Mutating an antibody Fv against a replication protein A OB domain

The target is a replication protein A OB domain-containing protein from rosids, possibly one domain of it: MDTSSPAVFVNAELLRMHVGRKVRAVVQVIQSDGEISTGKSTDEHQLSVRGLPHVSLMSYVEVIGIAESDQSIRAEIWTNFGNTFGMSY

The starting Fv, with heavy chain (HC) and light chain (LC) each numbered sequentially: VH: QVQLVQSGAEVKKPGASVKLSCKASGFTFTDYDISWVRQAPGQGLEWMGEINPEYGVTNYAQKFQGRVTITADTSTSTAYMELSSLRSEDTAVYYCAREEDIIFPSPHRQSYLYFDSWGQGTLVTVSS VL: DIQMTQSPSSLSASVGDKVTITCHASQGISNRLAWYQQKPGKAPKPLIYAASILQSGVPSRFSGGGSGADYTLTISSLQPEDFATYYCQQTRSWSLTFGQGTKVEIK

Folding the sequences together gives this model.
């Protein structure tokens, strides 16, 4: 894990280019199965987030973590913006 | 005042289904997730699942996956929980609860969830 | 699932006693812990959220503490209306779980 590098802003499509790197993404949490949350990225595609705590469904969360695959992030830091923040723009 | 008023007691035979209601008042129904919790006689509390009423998105405890269906009708501010293939072990009081998600603005908008209001409970008895 | 273990399962106490109930999580839950009070035939009532913050209307004799995986509920001077069953709940994981309960009885 490279924790000394700045996090790169990504959406779901860009994640594959940053596997193994520290990334930052905003997701709307739409589903969870305990360890893995499914989030809708700013590009409207889905990605998975490991380790996100229980938040209200449909919340917008900024996640900083390590890209584990082309579709998943292992969360290290998160910020909950509620259901009225995090619009794509 | 925040209120969650649940449907009346039910008696069912094994193998049947039950659908319970939870009518909300005193708050904007679509702003809060609703959970369902059950309590068997003399036992503790067991979380079953939750719903976001605005979008219909649900999350179920694995134990109940495949048997529980939680829905919401925003026009009547009412949540529903249906449990199928009932067994005697499903005899319990079933509660709905409003989820409050406290987000502290400092230092990093962290989310702390709890159940701040509960319905009165609905007894479901499953017996042959 | 995160398993929650309360100690003790029950206790007997007199009015005026200090009561401490503990709740152990099978992993760290970062203060995502709530406490509820339940009297017979009634729904649970929230007491504490975020491990240590009192719900509005809860008397100051109740307090919550702890961090990581180990949390406590303390009643500094037990009153007659405090004889009830108490539950902790973790809200860290997406599958919410409760402790098994602690029954506080009159001695």
């Amino acid at each position: 894990m490279d924790t000394s590098s700045p996090a790169v802003f990504v959406n779901a499509e860009l994640l594959r280019m940053h596997v193994g790197r520290k990334v930052r993404a905003v997701v709307q949490v739409i589903q969870s199965d305990g360890e893995i949350s499914t989030g809708k990225s700013t590009d409207e595609h889905q990605l998975s987030v490991r380790g996100l705590p229980h938040v209200s469904l449909m919340s917008y969360v900024e996640v900083i973590g390590i890209a584990e695959s082309d579709q998943s992030i292992r969360a290290e830091i998160w910020t909950n913006f509620g259901n009225t923040f995090g619009m794509s723009y | 005042q925040v209120q969650l008023v649940q449907s009346g007691a039910e008696v069912k035979k094994p193998g049947a289904s039950v659908k319970l209601s939870c009518k909300a008042s005193g708050f904007t129904f679509t702003d809060y997730d609703i959970s369902w919790v059950r309590q068997a006689p003399g036992q503790g509390l067991e979380w079953m699942g939750e719903i976001n009423p605005e979008y219909g998105v649900t999350n179920y405890a694995q134990k109940f996956q495949g048997r529980v269906t939680i829905t919401a009708d925003t026009s009547t501010s009412t949540a529903y929980m249906e449990l199928s293939s009932l067994r005697s072990e499903d005899t319990a009081v079933y509660y709905c609860a409003r989820e409050e998600d406290i987000i502290f603005p400092s230092p990093h908008r962290q989310s702390y969830l709890y159940f701040d209001s509960w319905g009165q409970g609905t007894l479901v008895t499953v017996s042959s | 699932d995160i398993q929650m273990t309360q100690s003790p399962s029950s206790l007997s106490a007199s009015v005026g006693d200090k009561v401490t109930i503990t709740c152990h999580a099978s992993q760290g839950i970062s203060n995502r812990l709530a406490w509820y009070q339940q009297k017979p035939g009634k729904a649970p009532k929230p007491l504490i959220y975020a491990a240590s913050i009192l719900q509005s209307g809860v008397p100051s004799r109740f307090s919550g503490g702890g961090s990581g995986a180990d949390y406590t509920l303390t009643i500094s001077s037990l009153q007659p209306e405090d004889f009830a069953t108490y539950y902790c709940q973790q809200t860290r994981s997406w599958s919410l779980t409760f402790g098994q309960g602690t029954k506080v009885e009159i001695k």

All structures and binding effects here are computed predictions that still need testing in the laboratory.

Step 1. The first mutations are HC Asp101Asn / LC Trp94Phe. Asp101, in CDR-H3, hydrogen-bonds to target Ser56. Trp94, in CDR-L3, lies against target Val29, Ser32, Pro53, His54, Val55 and Leu57, and hydrogen-bonds to Ser37 and the Leu52 backbone. Predicted binding is greatly reduced, so the starting design remains the parent sequence. No reliable binding mode emerges, leaving it unclear whether the lost charge or the smaller ring matters more.

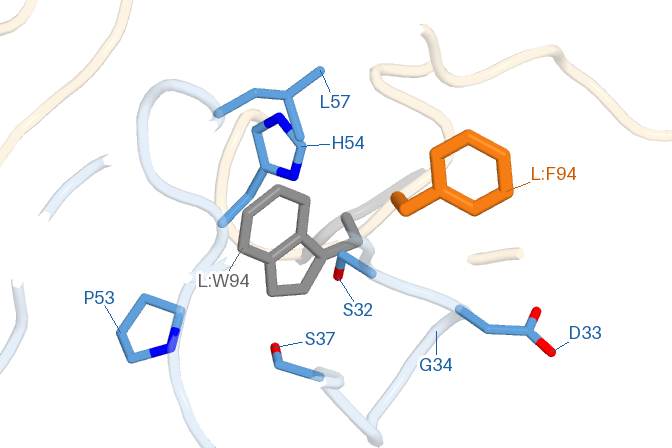
LC Trp94Phe near target Ser32, Ser37, His54 and Leu57, with the old side chain gray, the new one orange and target residues blue. These views use one predicted model apiece and draw its polar contacts as dashes; the discussion ignores those that don't recur across predictions.

Step 2. LC Trp94Phe / LC Leu96Asn combines the same ring change with a polar replacement for Leu96, which rests on target His54. Predicted binding improves, and both mutations enter the parent sequence. Phe94 still covers target Val29, Ser32, His54 and Val55, while Asn96 only grazes His54. New hydrogen bonds link HC Asn59 and LC Ser93 to the target backbone at Ser32 and Gly34, respectively. The indole's hydrogen bonds seem dispensable, which casts suspicion on HC Asp101Asn in step 1.

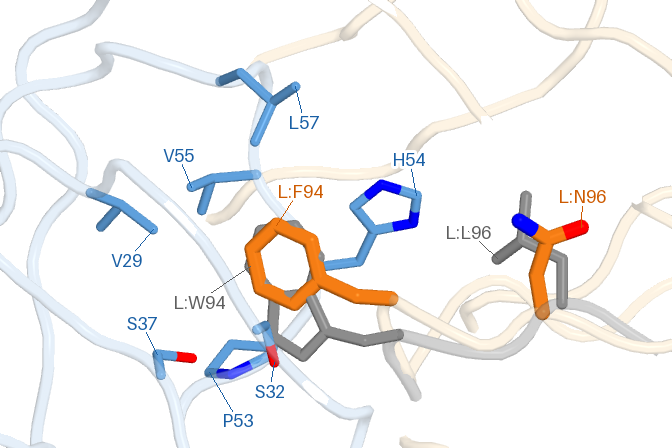
LC Trp94Phe / LC Leu96Asn beside target Val29, Ser32, His54 and Val55.

Step 3. HC Gln110Tyr / LC Arg92Tyr replaces two flexible polar side chains. Gln110, in CDR-H3, hydrogen-bonds to target Trp78, while Arg92 touches target Pro53 and bonds to the backbone at Gly51 and His54. The calculation strongly disfavors the pair. Tyr110 lies against Trp78 and Tyr92 against Pro53, but the bonds to Trp78 and Gly51 disappear. Rigid rings probably cannot reach these polar partners.

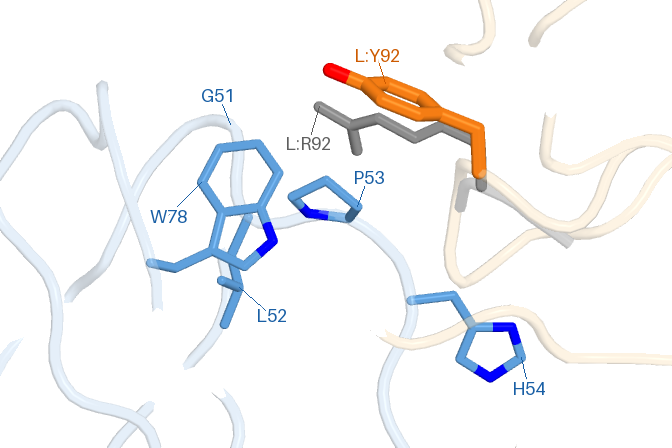
LC Arg92Tyr with target Gly51, Pro53, His54 and Trp78.

Step 4. Next comes HC Tyr55Phe / HC Ser111Tyr. Tyr55, in CDR-H2, leans on target Met58, and Ser111, in CDR-H3, touches target Val55 and hydrogen-bonds to Asn80. Predicted binding is essentially unchanged, and the parent sequence stays. Phe55 keeps the Met58 contact. Tyr111 spreads across target Pro53, Val55, Trp78 and Asn80, but HC Gln110 loses its bonds to Trp78, so gains and losses may cancel.

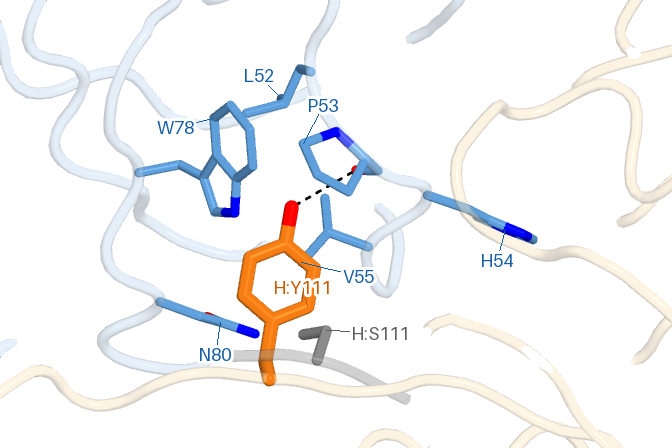
HC Ser111Tyr among target Pro53, Val55, Trp78 and Asn80.

Step 5. HC Asn59Ala / LC Thr91Ser shrinks two side chains. Asn59, in CDR-H2, hydrogen-bonds to the backbone of target Ser32, and Thr91, in CDR-L3, just brushes target His54. The variant is superior by the score and becomes the parent sequence. Ala59 nestles against target Ser32 and Leu57, while Ser91 makes a main-chain hydrogen bond with His54. HC Tyr60 now bonds to the Ser32 backbone, and HC Trp47 and Glu50 press against His54. Together, the smaller residues may let the surfaces settle closer.

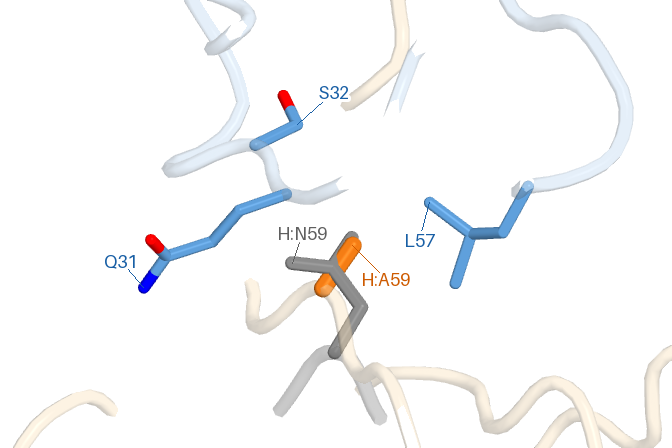
HC Asn59Ala next to target Gln31, Ser32 and Leu57.

Step 6. In HC Asn52Tyr / LC Ser93Arg, both side chains grow. Asn52, in CDR-H2, touches target Leu57 and Met58 and hydrogen-bonds to the Leu57 backbone. Ser93 skims target Gly34 and Leu52 through His54. Predicted binding is weaker. Tyr52 keeps the packing but trades the Leu57 bond for one to target Asn83, and Arg93 reaches target Gly51. The original backbone bond may be worth more than either new contact.

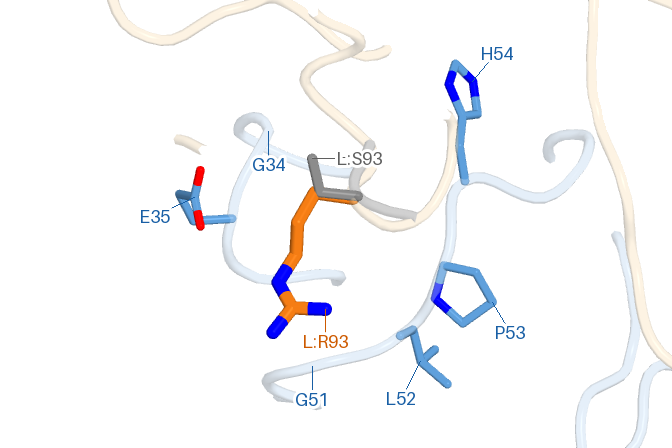
LC Ser93Arg near target Gly34, Gly51, Pro53 and His54.

Step 7. HC Leu113Asn / LC Ser93Asn changes a CDR-H3 leucine that rests on target His54 and Val55, along with the lightly engaged Ser93. The score is about level, and neither mutation is kept. Asn113 retains His54 but loses Val55, and Asn93 remains at the fringe. Both positions appear to tolerate an amide, at least in combination.

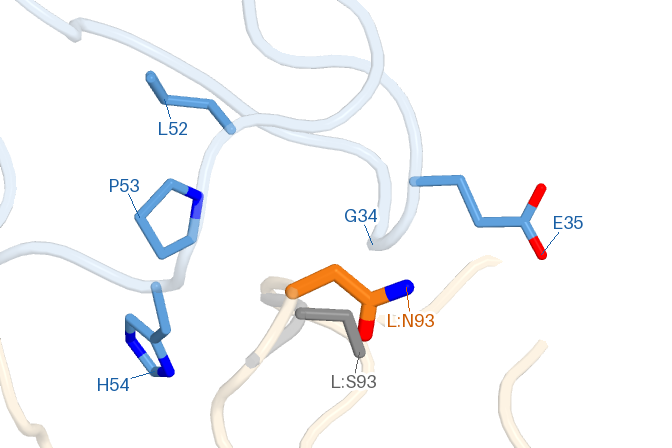
LC Ser93Asn alongside target Gly34, Glu35, Pro53 and His54.

Step 8. HC Asp101Glu / LC Ser93Thr adds one carbon to each residue. Asp101 now hydrogen-bonds to target Asn80 and the Ser56 backbone, while Ser93 has only glancing contacts. The change is expected to hurt binding. Glu101 keeps those bonds and adds another to Ser56, and Thr93 stays peripheral. However, HC Ile103 loses target Asn80 and HC Arg109 loses Thr79, suggesting that the longer acid displaces the rest of CDR-H3.

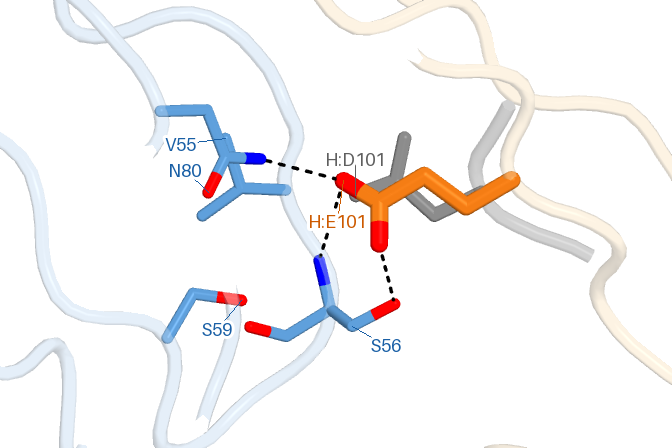
HC Asp101Glu with target Val55, Ser56 and Asn80.

Step 9. HC Ala59Asn / LC Asn96Leu restores two starting residues. In the parent sequence, Ala59 sits against target Ser32 and Leu57, and Asn96 both touches and hydrogen-bonds to target His54. Predicted binding is much weaker. Asn59 bonds to the Ser32 backbone again, but HC Tyr60 loses its own bond there. Leu96 can touch the imidazole but cannot hydrogen-bond to it. This supports a small residue at HC 59, a polar one at LC 96, or both.

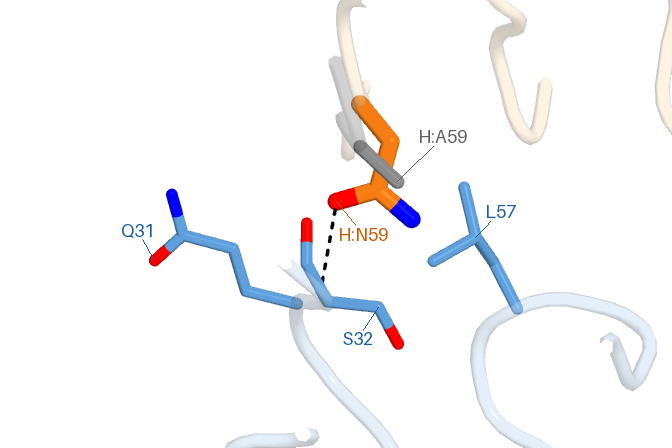
HC Ala59Asn beside target Gln31, Ser32 and Leu57.

Step 10. HC Val57Thr / LC Ser93Leu puts a hydroxyl on a CDR-H2 residue that contacts target Leu57 and Met58, and makes the peripheral Ser93 hydrophobic. The result is inferior by the score. Thr57 keeps Met58 but exchanges target Leu57 for Ile30, while Leu93 touches target Gly51. A polar group may suit this greasy patch poorly, although Leu93 could also contribute.

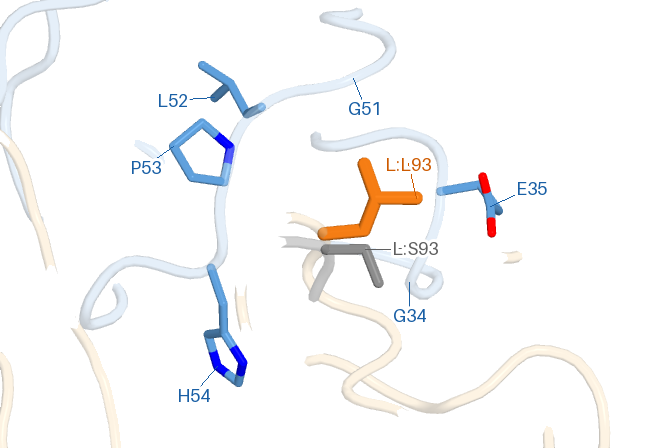
LC Ser93Leu near target Gly34, Gly51, Pro53 and His54.

Step 11. The mutations are HC Ala59Thr / LC Phe94Leu. Ala59 meets target Ser32 and Leu57, and Phe94 by now spans target Val29, Ser32, Gly34, His54, Val55 and Leu57. Predicted binding falls sharply. Leu94 shifts toward target Glu35 and Ile36, leaving Val29, Val55 and Leu57 behind. Thr59 also loses Leu57, and the HC Tyr60 backbone bond breaks. The hydrophobic patch probably needs a broad ring, and the branched threonine may add crowding.

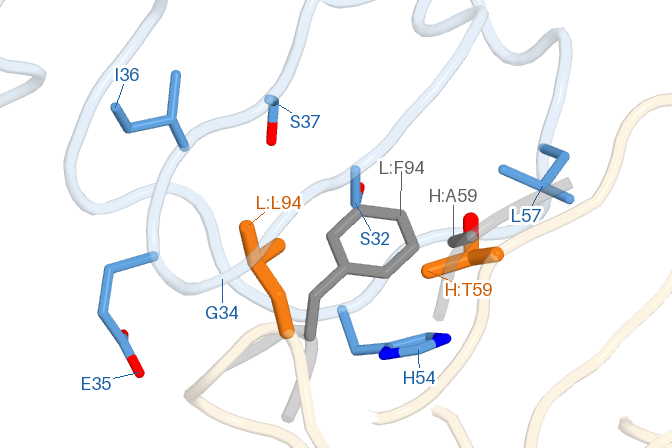
LC Phe94Leu / HC Ala59Thr with target Ser32, Gly34, Ile36, His54 and Leu57.

Step 12. HC Glu50Phe / LC Asn96Ser alters two hydrogen-bond partners of target His54. Both also pack against it, and Glu50, in CDR-H2, touches target Leu57 as well. This pair is strongly disfavored by the calculation. Phe50 preserves the packing without the hydrogen bond, Ser96 preserves the bond without the packing, and LC Phe94 loses Leu57. The histidine seems to prefer neighbors that are both polar and snug.

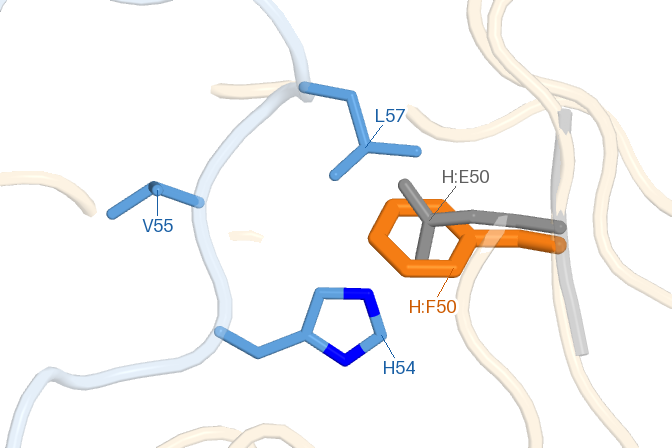
HC Glu50Phe against target His54, Val55 and Leu57.

Step 13. HC Asp101Glu / HC Arg109Val changes CDR-H3 twice. Asp101 bridges target Ser56 and Asn80, while Arg109 lies along target Thr79 and Phe81 and bonds to the Asn80 backbone. Predicted binding is reduced. Glu101 still reaches Ser56 and Asn80, but Val109 retains only Thr79, and HC Gln110 releases Trp78. As in step 8, HC Ile103 loses Asn80, again hinting that glutamate is too long.

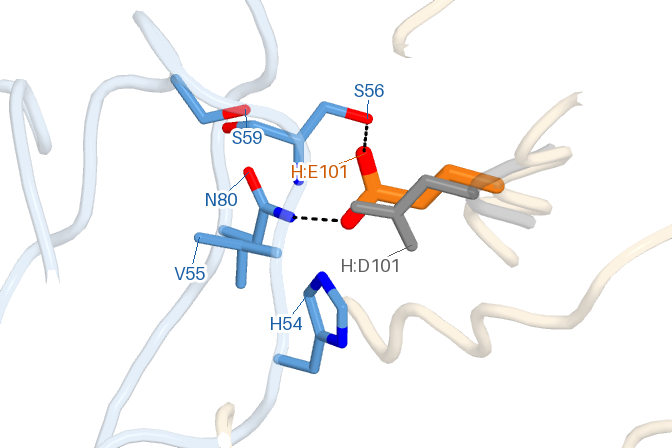
HC Asp101Glu near target His54, Ser56 and Asn80.

Step 14. HC Asp101Phe / LC Ser93Ala removes the carboxylate that bonds to target Ser56 and Asn80, plus a hydroxyl at the interface edge. The variant is far inferior by the score. Phe101 contacts target Val55, Ser56 and Asn80 without hydrogen bonds, and HC Gln110 and Ser111 each lose a bond too. Ala93 sits much as serine did, so the ring in a polar site is the likelier cause.

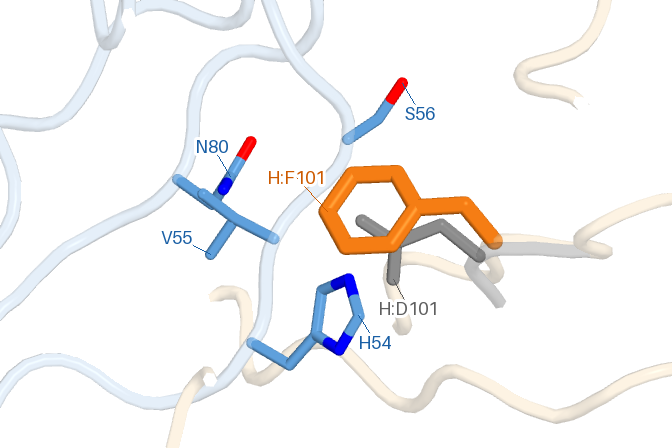
HC Asp101Phe among target Val55, Ser56 and Asn80.

Step 15. HC Ala59Lys / HC His108Ile replaces the alanine beside target Ser32 and Leu57 and a CDR-H3 histidine that grazes target Trp78 and Thr79. These mutations are expected to hurt binding severely. The model finds no dependable arrangement, so contacts cannot explain the result. A long, charged lysine plausibly fits badly where a methyl group sat.

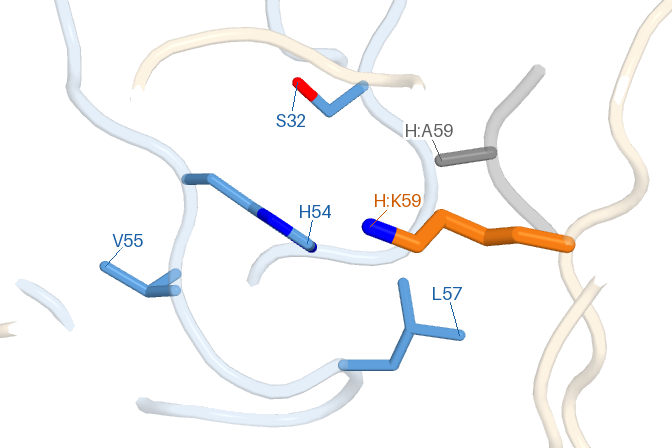
HC Ala59Lys with target Ser32, His54 and Leu57.

Step 16. HC Tyr55Phe / HC Phe104Ser revisits the tyrosine on target Met58 and changes a CDR-H3 residue with no consistent target contact. Predicted binding is stronger, and both mutations join the parent sequence. Phe55 stays on Met58, and Ser104 makes no stable contact either. HC Arg109 gains packing on target Asn80, while HC Tyr60 loses its Ser32 bond. These small shifts do not clearly explain the gain, which could involve the shape of CDR-H3.

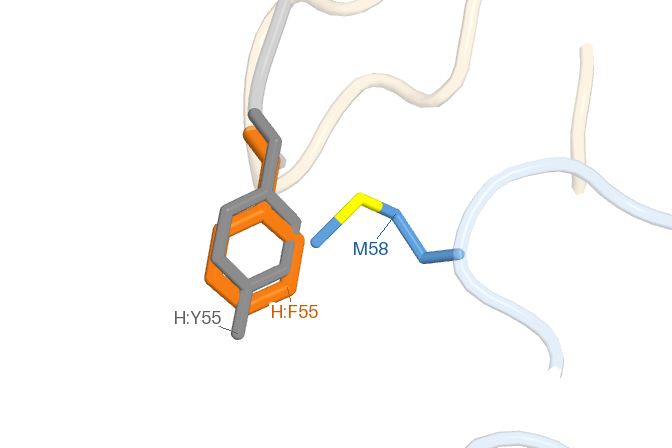
HC Tyr55Phe beside target Met58.

Step 17. HC Asn52Ile / LC Phe94Leu replaces the amide bonded to the target Leu57 backbone and the ring covering target Val29, Val55 and Leu57. Predicted binding is greatly reduced, and the parent sequence stands. Ile52 loses the hydrogen bond and the Met58 contact, and HC Asp33 also loses its bond to Leu57. Leu94 touches only target Ser32 and His54, abandoning the hydrophobic patch as it did in step 11.

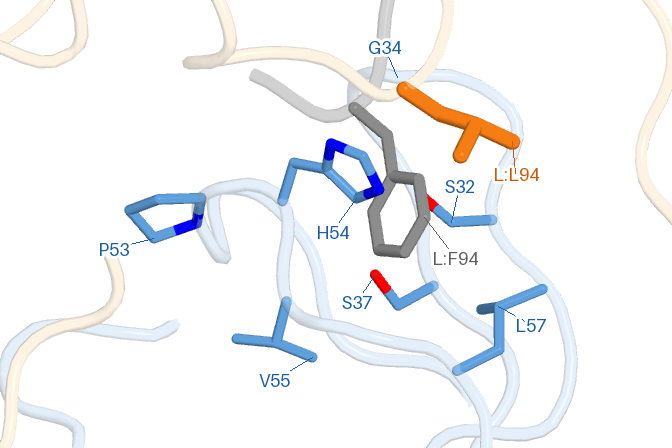
LC Phe94Leu with target Ser32, His54, Val55 and Leu57.

The best design comes from step 16 and carries HC Tyr55Phe / HC Asn59Ala / HC Phe104Ser / LC Thr91Ser / LC Trp94Phe / LC Leu96Asn. Its interface is modelled confidently, and its predicted binding is far stronger than that of the starting design.

Its sequence is: VH: QVQLVQSGAEVKKPGASVKLSCKASGFTFTDYDISWVRQAPGQGLEWMGEINPEFGVTAYAQKFQGRVTITADTSTSTAYMELSSLRSEDTAVYYCAREEDIISPSPHRQSYLYFDSWGQGTLVTVSS VL: DIQMTQSPSSLSASVGDKVTITCHASQGISNRLAWYQQKPGKAPKPLIYAASILQSGVPSRFSGGGSGADYTLTISSLQPEDFATYYCQQSRSFSNTFGQGTKVEIK

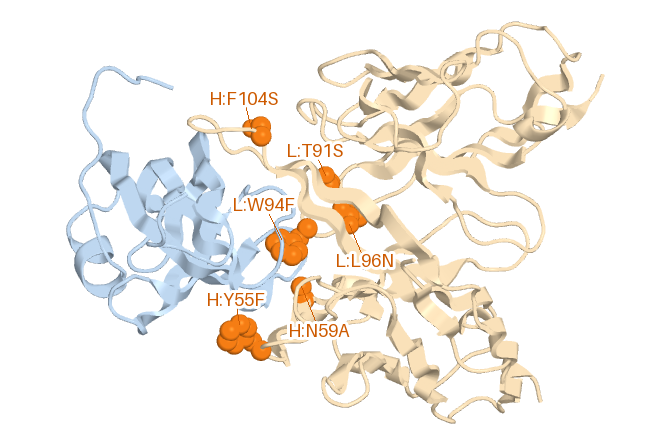
The final complex, with the target pale blue, the binder pale orange and side chains that differ from the start as orange spheres.

Because the mutations came in pairs, preferences at single positions remain inferences. The predictions favor a binder that encloses target His54 with close-fitting polar groups: HC Glu50, LC Asn96 and the backbone of LC Ser91 and Phe94. They favor phenylalanine at LC 94 over target Val29, Val55 and Leu57, a small alanine at HC 59 beside target Ser32, and nonpolar HC Phe55 and Val57 on target Met58.

The calculations also favor keeping the hydrogen bonds to the target backbone: HC Asp33 and Asn52 to Leu57, the short acid HC Asp101 to Ser56, HC Arg109 to Asn80, HC Gln110 to Trp78, and LC Arg92 to Gly51. They argue against swapping these polar partners for rings or hydrophobic groups, replacing HC Asp101 even conservatively, enlarging HC 59, or putting leucine at LC 94. No variant that changes the peripheral LC Ser93 shows a predicted gain.